User: A loop methionine, surrounded by the antibody's aromatic side chains, marks this site on a GFA family protein from Sphingomonadaceae.

Target: MIIASCHCGGVELELPRAPEEILQCNCSICRKSGFMGVYYRDGEVAVRGAVDGYVRSDMAEPPCMTMWRCKTCGILTHWTLLDEWPYADMPRPDRMGVNARLLDPALIEGLPVQHNDGASM

Starting antibody Fv: VH: QVQLQESGAELMKPGASVKLSCKTSGYTFTNHYIEWLKQRPGHGLEWVGEISPKSGSAKYNEKFKGRATFTADTSSNMAYMQLSSLTTEDSAIYYCARVDFYYGPFFFYWGQGTSVTVSS VL: DIVMTQSPSSLSVSAGEKVTLSCKSSQSLYLQQFDMDLLAWYQQKPGQAPKLLIYGASFRKSGVPDRFTGSGSGTDFTLTISSVQAEDLAVYYCQNANRGSTTFGAGTKLELK

Computed backbone of the complex, before any changes:
């Protein structure tokens, strides 16, 4: 069991296993927030503490995810897909994202980094 | 039922400009990007670009940047593509299409295509 | 740009035969964020717009016959038609569905003998 936390300690994430790779996206929200993605199945990360949500709505299509941050220190901690999935023709993925910057640096140092061109988003 | 209805065939001369239209129905127009594609005989499909009807923001394939212009009219649910400085290489069928999922733009819905012929 | 290479460029088969079409991308199409390969297959009959058959490499669009199966991941993908019918005469295209940089293969033309 691995614990990741925001800066103030008010939000903790319990990860079931260490990440094996990181995704770094250059899209506007990742660039502005510093989010580095590690991914788990929906529901396998326990979240404790007070969080605020931002439903990402900068695209034309209906929003599908909430970006969560610590209510106290503002650090972006994770994202989840909306329970009410807006795309009738496609199944809801079994996915959530955790900000790797919240992990102990020793756990992420040296991991392979996949770079994604999200700026086209 | 989602429908995209494109304008009729165009016969053009080199150097002219053409404006193609895509009338949409059966969904909320501002909720989905409109994609434009080009198909020349023997050359397959080529992405021209996309527009958000919600914001009016557009993104273009570099090959068409500066010559293609997308607009959208939310009062009439119409998307438009204007292509300027036409050459015979622009002779093609042009499609409008709608995508459903931002992170995976699969083209679930297509217009019937508009034929553009450019000849001297 | 991601180059999509389809093979064969054309083939001629008898009705009822199993057909396998290949599509290879110059880069992985796997999107970690959604655990999905950004690969689609389209069918285009003469004089018609393309029609989506398969999205996410393996998900069949509603209304597409069960004989069409998409498979593969990463850079190597296939479309299989388990028993070709007369109405399957078309050109088949694969698509790299990365937003803002979508590209298509050159197509595979399927003919019946």
């Amino acid at each position: 069991m691995i614990i990741a936390s925001c800066h103030c300690g008010g939000v903790e994430l319990e990860l079931p296993r260490a990440p094996e790779e990181i995704l770094q996206c250059n899209c506007s929200i990742c660039r502005k927030s510093g989010f580095m993605g590690v991914y788990y199945r929906d529901g396998e990360v326990a979240v404790r503490g007070a969080v605020d949500g931002y439903v990402r709505s900068d695209m034309a299509e209906p929003p599908c995810m909430t970006m969560w941050r610590c209510k106290t220190c503002g650090i972006l901690t994770h994202w989840t897909l909306l329970d009410e999935w807006p795309y009738a023709d496609m199944p809801r993925p079994d996915r959530m994202g955790v900000n790797a910057r919240l992990l102990d640096p020793a756990l992420i140092e040296g991991l392979p980094v996949q770079h994604n061109d999200g700026a086209s988003m | 039922q989602v429908q995209l209805q494109e304008s009729g065939a165009e016969l053009m001369k080199p150097g002219a400009s053409v404006k193609l239209s895509c009338k949409t129905s059966g969904y909320t127009f501002t909720n989905h990007y409109i994609e434009w594609l080009k198909q020349r005989p023997g050359h397959g499909l080529e992405w021209v670009g996309e527009i958000s009807p919600k914001s009016g923001s557009a993104k273009y394939n570099e090959k068409f940047k500066g010559r293609a212009t997308f607009t959208a009219d939310t009062s009439s649910n119409m998307a438009y593509m204007q292509l300027s400085s036409l050459t015979t290489e622009d002779s093609a069928i042009y499609y409008c299409a709608r995508v459903d999922f931002y992170y995976g733009p699969f083209f679930f819905y297509w217009g019937q295509g508009t034929s553009v012929t450019v000849s001297s | 740009d991601i180059v999509m290479t389809q093979s064969p460029s054309s083939l001629s088969v008898s009705a009822g035969e199993k057909v396998t079409l290949s599509c290879k991308s110059s880069q992985s199409l796997y999107l970690q964020q959604f655990d999905m390969d950004l690969l689609a297959w389209y069918q285009q009959k003469p004089g018609q717009a393309p029609k989506l058959l398969i999205y996410g490499a393996s998900f069949r669009k509603s209304g597409v016959p069960d004989r069409f199966t998409g498979s593969g991941s990463g850079t190597d993908f296939t479309l299989t038609i388990s028993s070709v019918q007369a109405e399957d005469l078309a050109v088949y295209y694969c698509q790299n569905a990365n937003r803002g940089s979508t590209t298509f293969g050159a197509g595979t033309k399927l003919e019946l003998k």

How are variants judged?

Model: Every structure and outcome comes from computational prediction, not measurement. Each variant is compared with the baseline, the best design so far. Numbering runs sequentially along each chain, and antibody residues are marked heavy-chain or light-chain.

User: Does the antibody stick better with aspartate in place of heavy-chain Asn31, valine in place of heavy-chain Tyr102 and phenylalanine in place of light-chain Leu31?

Model: Yes, predicted binding improves, and this becomes the baseline. Valine trades the tyrosine's contacts with target Met59, Glu61 and Met121 for Ala60, while heavy-chain Ser52 gains a hydrogen bond to target Glu61. The aspartate loosens contact with target Pro62, and the phenylalanine finds no steady partner. No replacement can be credited alone.

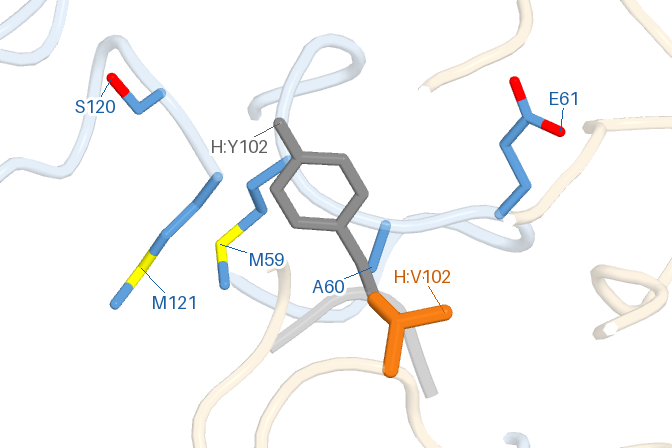
Valine in place of heavy-chain Tyr102 near target Met59, Ala60 and Glu61, with the old side chain gray, the new orange and the target blue. These views use one predicted model apiece and draw its polar contacts as dashes; the discussion ignores those that don't recur across predictions.

User: Would asparagine in place of heavy-chain Ser52 hold the target more firmly?

Model: No, about as firmly in the prediction, so serine stays. Asparagine gives up the hydrogen bond to target Glu61 and rests against Ala60. The antibody shifts, forming other hydrogen bonds that may compensate.

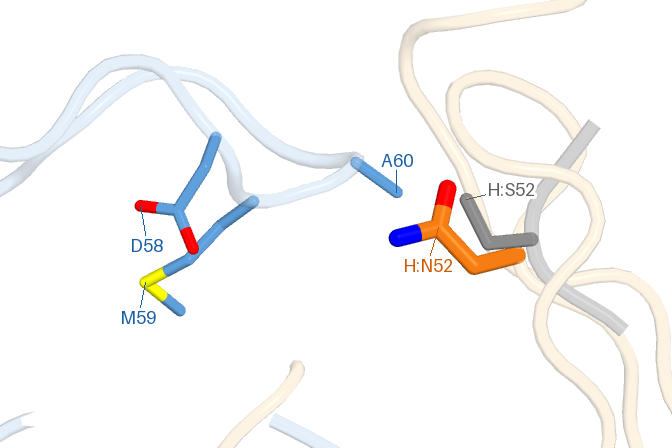
Asparagine in place of heavy-chain Ser52 near target Asp58, Met59 and Ala60, with the old binder laid onto the new pose.

User: If I introduce isoleucine in place of heavy-chain Lys59, does binding go down?

Model: Yes, predicted binding drops sharply. Lysine lies against target Met121 and hydrogen-bonds to its backbone. Isoleucine, shorter and nonpolar, only grazes that residue, which probably explains the loss.

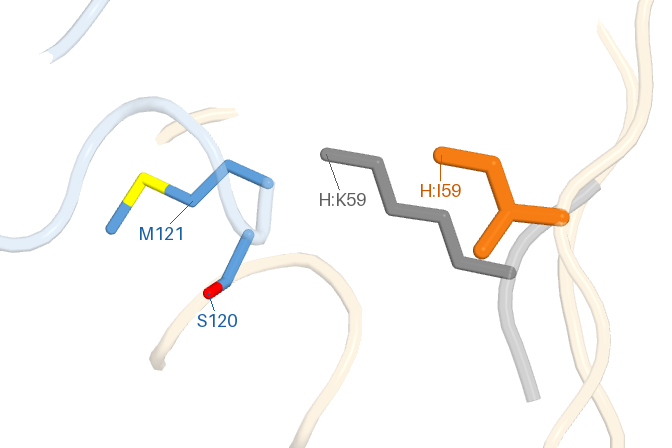
Isoleucine in place of heavy-chain Lys59 near target Ser120 and Met121.

User: What follows from proline in place of heavy-chain Val102 with threonine in place of light-chain Phe59?

Model: Improvement, as modelled, and both carry forward. Proline keeps the contact with target Ala60 and adds Tyr87, perhaps also stiffening its loop. Light-chain position 59 has no steady contact before or after, though its contribution cannot be separated.

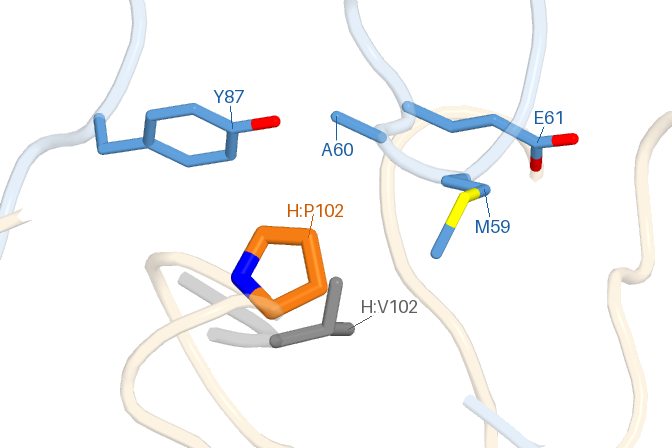
Proline in place of heavy-chain Val102 near target Ala60 and Tyr87.

User: Do serine in place of heavy-chain Tyr103 and glycine in place of heavy-chain Tyr109 improve binding?

Model: No, predicted binding is far worse. Serine loses most of the packing against target Met59 and Met121, and glycine loses the hydrogen bond and packing with Asp89. Either missing ring could matter.

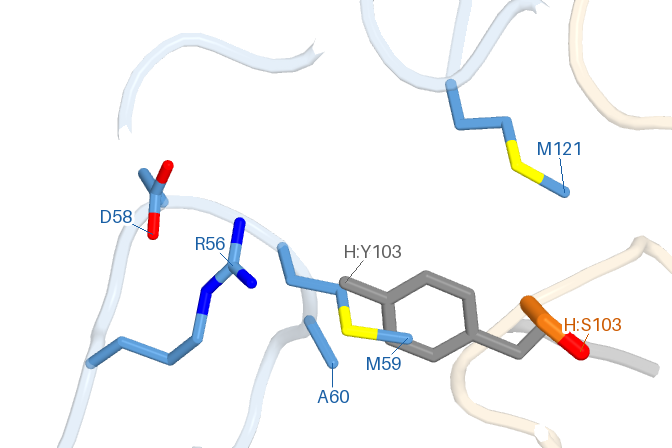
Serine in place of heavy-chain Tyr103 near target Met59 and Met121.

User: Would leucine in place of light-chain Gln32 give a firmer hold?

Model: Yes, a firmer hold is predicted, making this the baseline. Glutamine's hydrogen bond to target Glu21 goes, but leucine still touches Glu21 and Tyr39, reaches Ile22 and Leu23, and adds a backbone hydrogen bond to Gln114. Neighbouring light-chain Phe31 now meets target Leu23 and Asn116. This strand surface seems to suit a hydrophobic side chain.

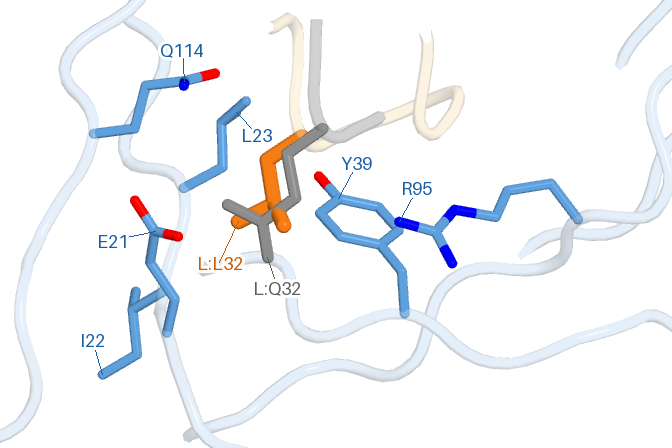
Leucine in place of light-chain Gln32 near target Glu21, Ile22, Leu23 and Tyr39.

User: Does binding fall with tryptophan in place of heavy-chain Tyr33 and lysine in place of heavy-chain Ser55?

Model: No, computed binding holds steady, and the baseline stays. Tryptophan rests on target Glu61 as tyrosine does. Lysine adds a salt bridge to Glu61 and a hydrogen bond to the target's Ser57 backbone, where serine has no steady partner. These contacts leave the lack of gain unexplained.

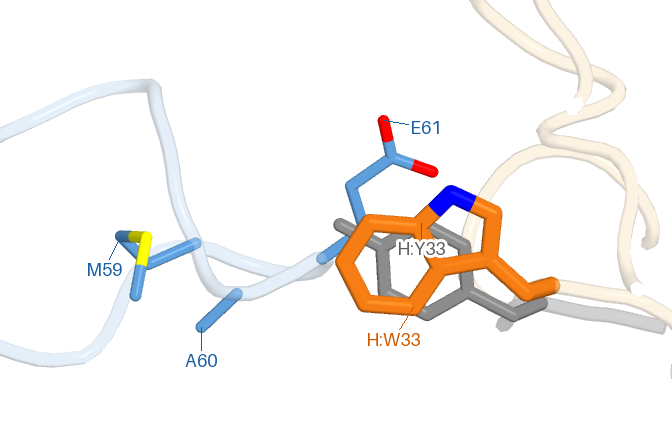
Tryptophan in place of heavy-chain Tyr33 near target Ala60 and Glu61.

User: Briefly, what effect has asparagine in place of heavy-chain Asp31?

Model: Essentially none is predicted, so aspartate remains. This reversal restores packing on target Pro62, which aspartate only brushes, but that contact apparently matters little.

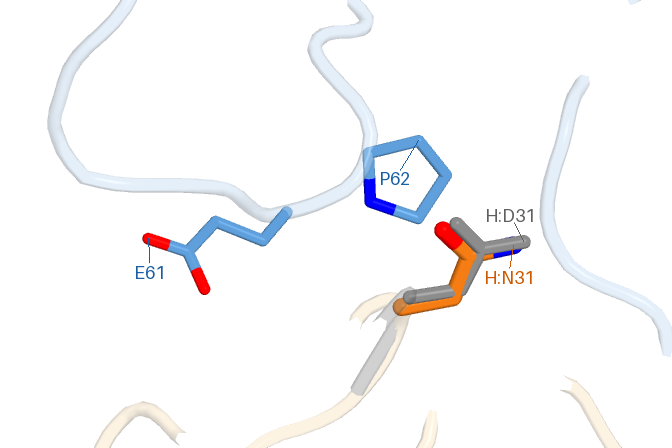
Asparagine in place of heavy-chain Asp31 near target Glu61 and Pro62.

User: Is binding better with asparagine in place of heavy-chain Asp100, phenylalanine in place of heavy-chain Tyr109 and lysine in place of light-chain Phe31?

Model: No, it is predicted to worsen. Asparagine removes a negative charge near target Asp89 but loses hydrogen bonds to the Asp89 and Met90 backbone. Phenylalanine lacks the hydroxyl that bonds to Asp89, and the salt bridge there from heavy-chain Arg98 disappears. Lysine forfeits packing on target Leu23 and Asn116. Any of these may contribute.

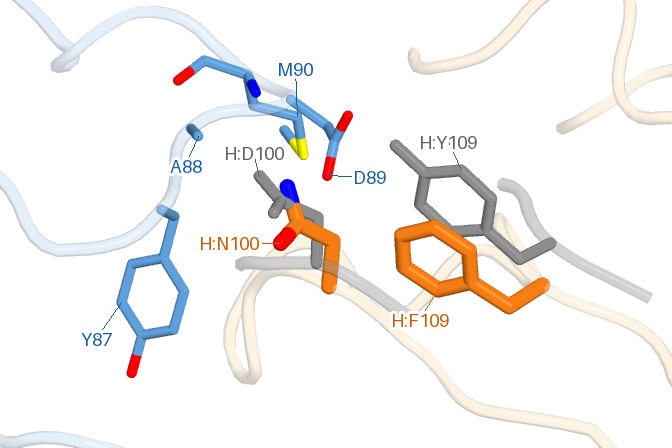
Asparagine in place of heavy-chain Asp100 and phenylalanine in place of heavy-chain Tyr109 near target Asp89 and Met90.

User: Would isoleucine in place of heavy-chain Phe101 with phenylalanine in place of light-chain Leu32 grip more firmly?

Model: No, far less firmly, as modelled. Isoleucine keeps target Trp85, Tyr87 and Met90 but misses Cys64 and Pro93, which the ring reaches. The new phenylalanine loses target Ile22 and the backbone hydrogen bond to Gln114. Both patches may suffer.

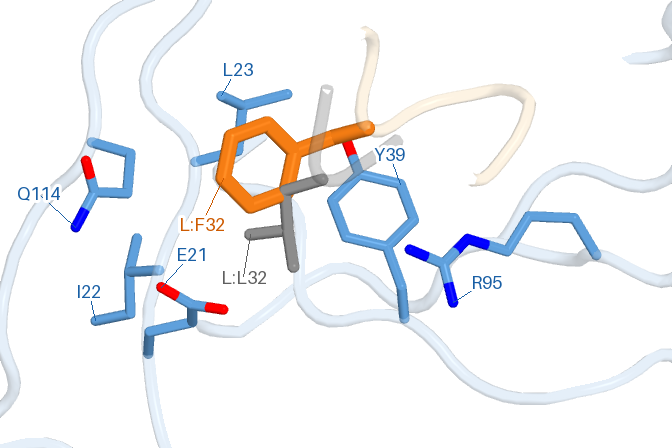
Phenylalanine in place of light-chain Leu32 near target Ile22, Tyr39 and Gln114.

User: Does binding drop with serine in place of heavy-chain Lys54, phenylalanine in place of heavy-chain Pro102 and aspartate in place of light-chain Phe34?

Model: Yes, steeply in the prediction, and the antibody cannot be placed reliably, so its new contacts are unknown. In the baseline, the lysine touches target Glu61, the proline Ala60 and Tyr87, and the phenylalanine Trp79, Leu81, Pro93 and Arg95. Putting a charge on that largely hydrophobic patch is one possible cause.

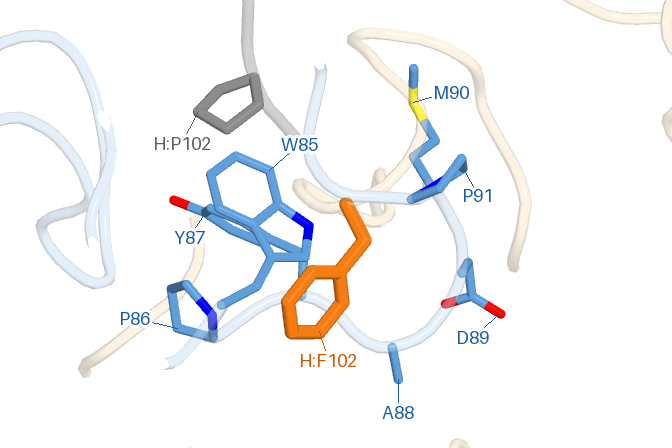
Phenylalanine in place of heavy-chain Pro102 near target Trp85, Tyr87 and Met90, with the variant laid onto the earlier pose.

User: What is the verdict on arginine in place of heavy-chain Tyr103?

Model: Decline, by prediction. Arginine keeps target Met121 and hydrogen-bonds to Asn116 but leaves Met59, while heavy-chain Ser52 loses its bond to target Glu61. An aromatic ring seems better suited to these methionines.

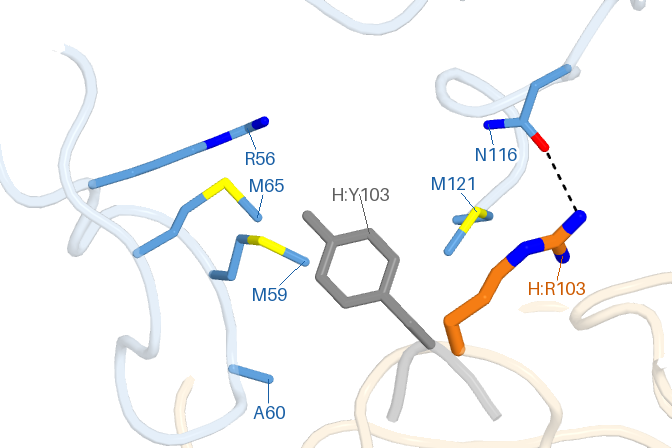
Arginine in place of heavy-chain Tyr103 near target Met59, Asn116 and Met121.

User: Does tryptophan in place of light-chain Arg99 help the antibody stick?

Model: No, predicted binding worsens. Tryptophan retains packing on target Met121 but loses arginine's hydrogen bond to the Met59 backbone, which may help anchor that loop.

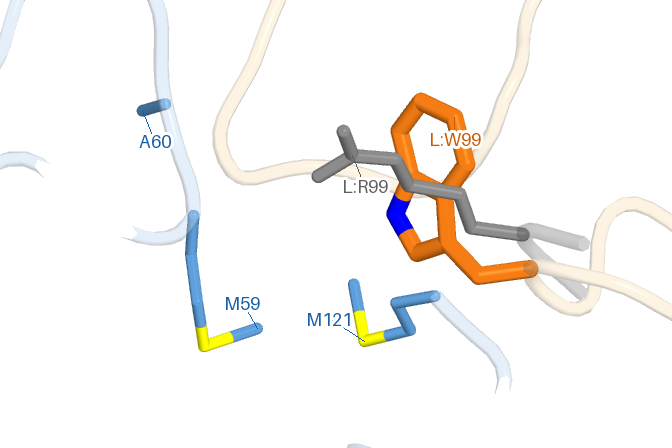
Tryptophan in place of light-chain Arg99 near target Met59 and Met121.

User: Would phenylalanine in place of light-chain Leu32, on its own, hold more firmly?

Model: No, a weaker hold is expected. Contact with target Ile22 and the backbone bond to Gln114 go again, and light-chain Phe31 loses its packing. The ring is probably too bulky. The decline is milder than when paired with isoleucine in place of heavy-chain Phe101, suggesting that replacement also hurts.

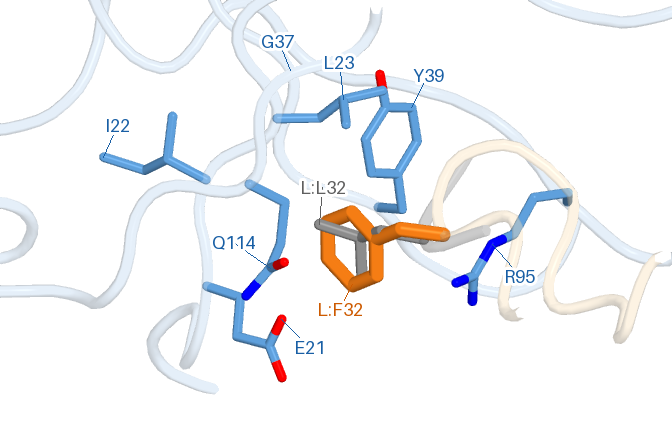
Phenylalanine in place of light-chain Leu32 near target Ile22, Leu23 and Tyr39.

User: If I put leucine in place of light-chain Arg99, does binding go down?

Model: Yes, computed binding drops. Like tryptophan, leucine touches target Met121 without bonding to the Met59 backbone, so packing alone appears insufficient.

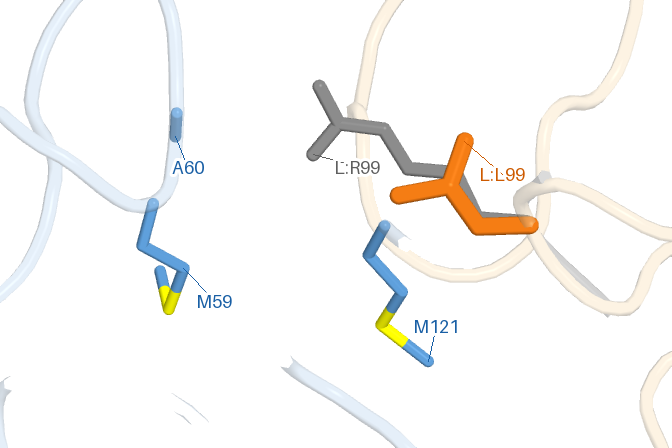
Leucine in place of light-chain Arg99 near target Met59 and Met121.

User: How would you sum up glutamate in place of heavy-chain Asp100?

Model: A predicted decline. The charge stays near target Asp89, but the hydrogen bonds move from the backbone of Asp89 and Met90 to that of Ala88 and Asp89. Heavy-chain Tyr103 also loses its methionine contacts, suggesting the extra length disturbs the antibody loop.

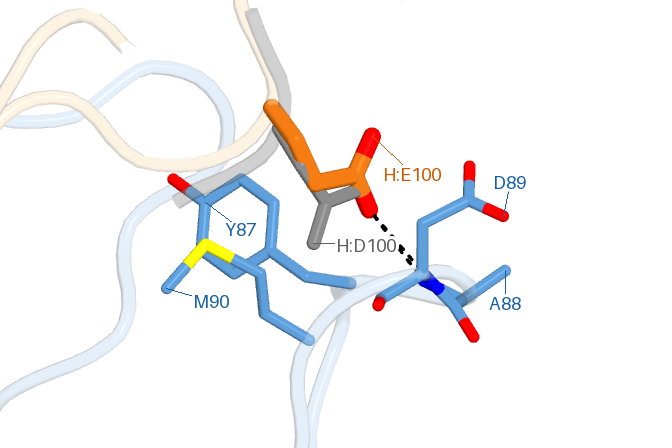
Glutamate in place of heavy-chain Asp100 near target Ala88, Asp89 and Met90.

User: Does isoleucine in place of heavy-chain Tyr103 improve binding?

Model: No, modelled binding is worse. Isoleucine meets target Met90 instead of Met59 and Met121, and heavy-chain Asp100 loses its hydrogen bonds to the target backbone. Hydrophobicity alone apparently cannot replace tyrosine's shape.

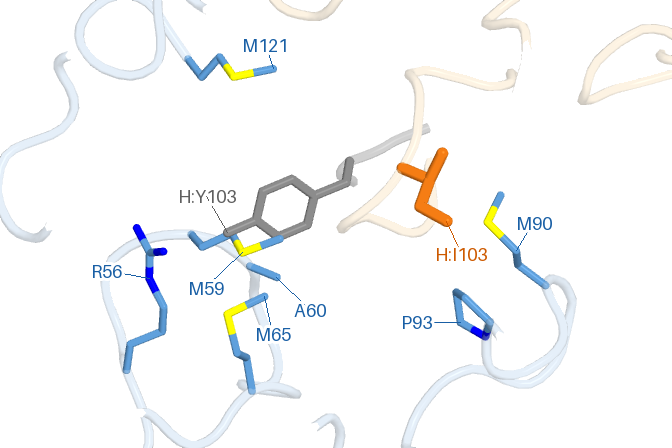
Isoleucine in place of heavy-chain Tyr103 near target Met59, Met90 and Met121.

User: Which design comes out best overall?

Model: The best predicted design is: VH: QVQLQESGAELMKPGASVKLSCKTSGYTFTDHYIEWLKQRPGHGLEWVGEISPKSGSAKYNEKFKGRATFTADTSSNMAYMQLSSLTTEDSAIYYCARVDFPYGPFFFYWGQGTSVTVSS VL: DIVMTQSPSSLSVSAGEKVTLSCKSSQSLYFLQFDMDLLAWYQQKPGQAPKLLIYGASTRKSGVPDRFTGSGSGTDFTLTISSVQAEDLAVYYCQNANRGSTTFGAGTKLELK

It differs from the start at heavy-chain Asp31 and Pro102 and light-chain Phe31, Leu32 and Thr59. Its predicted binding is far better, and its interface is modelled confidently.

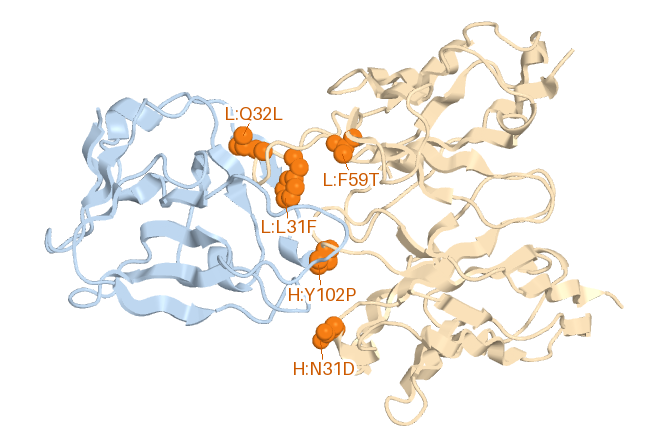
The final complex, with the target pale blue, the binder pale orange and side chains that differ from the start as orange spheres.

User: What does this target want from a binder?

Model: The predictions favor hydrophobic side chains of the right shape. Heavy-chain Phe101 lays a ring against target Trp85, Tyr87 and Met90, and heavy-chain Tyr103 another against target Met59 and Met121, with compact heavy-chain Pro102 between them. Light-chain Leu32 fits against target Ile22, Leu23 and Tyr39. Light-chain Phe34 covers target Trp79 and Leu81, though its role is never isolated.

They also favor polar side chains that reach the target backbone: heavy-chain Lys59 to Met121, light-chain Arg99 to Met59, and the short heavy-chain Asp100 to Asp89 and Met90. The hydroxyl of heavy-chain Tyr109 may help at target Asp89.

They argue against hydrophobic replacements for that lysine or arginine, a longer acid at heavy-chain position 100, losing the ring at heavy-chain position 103, and adding one at light-chain position 32.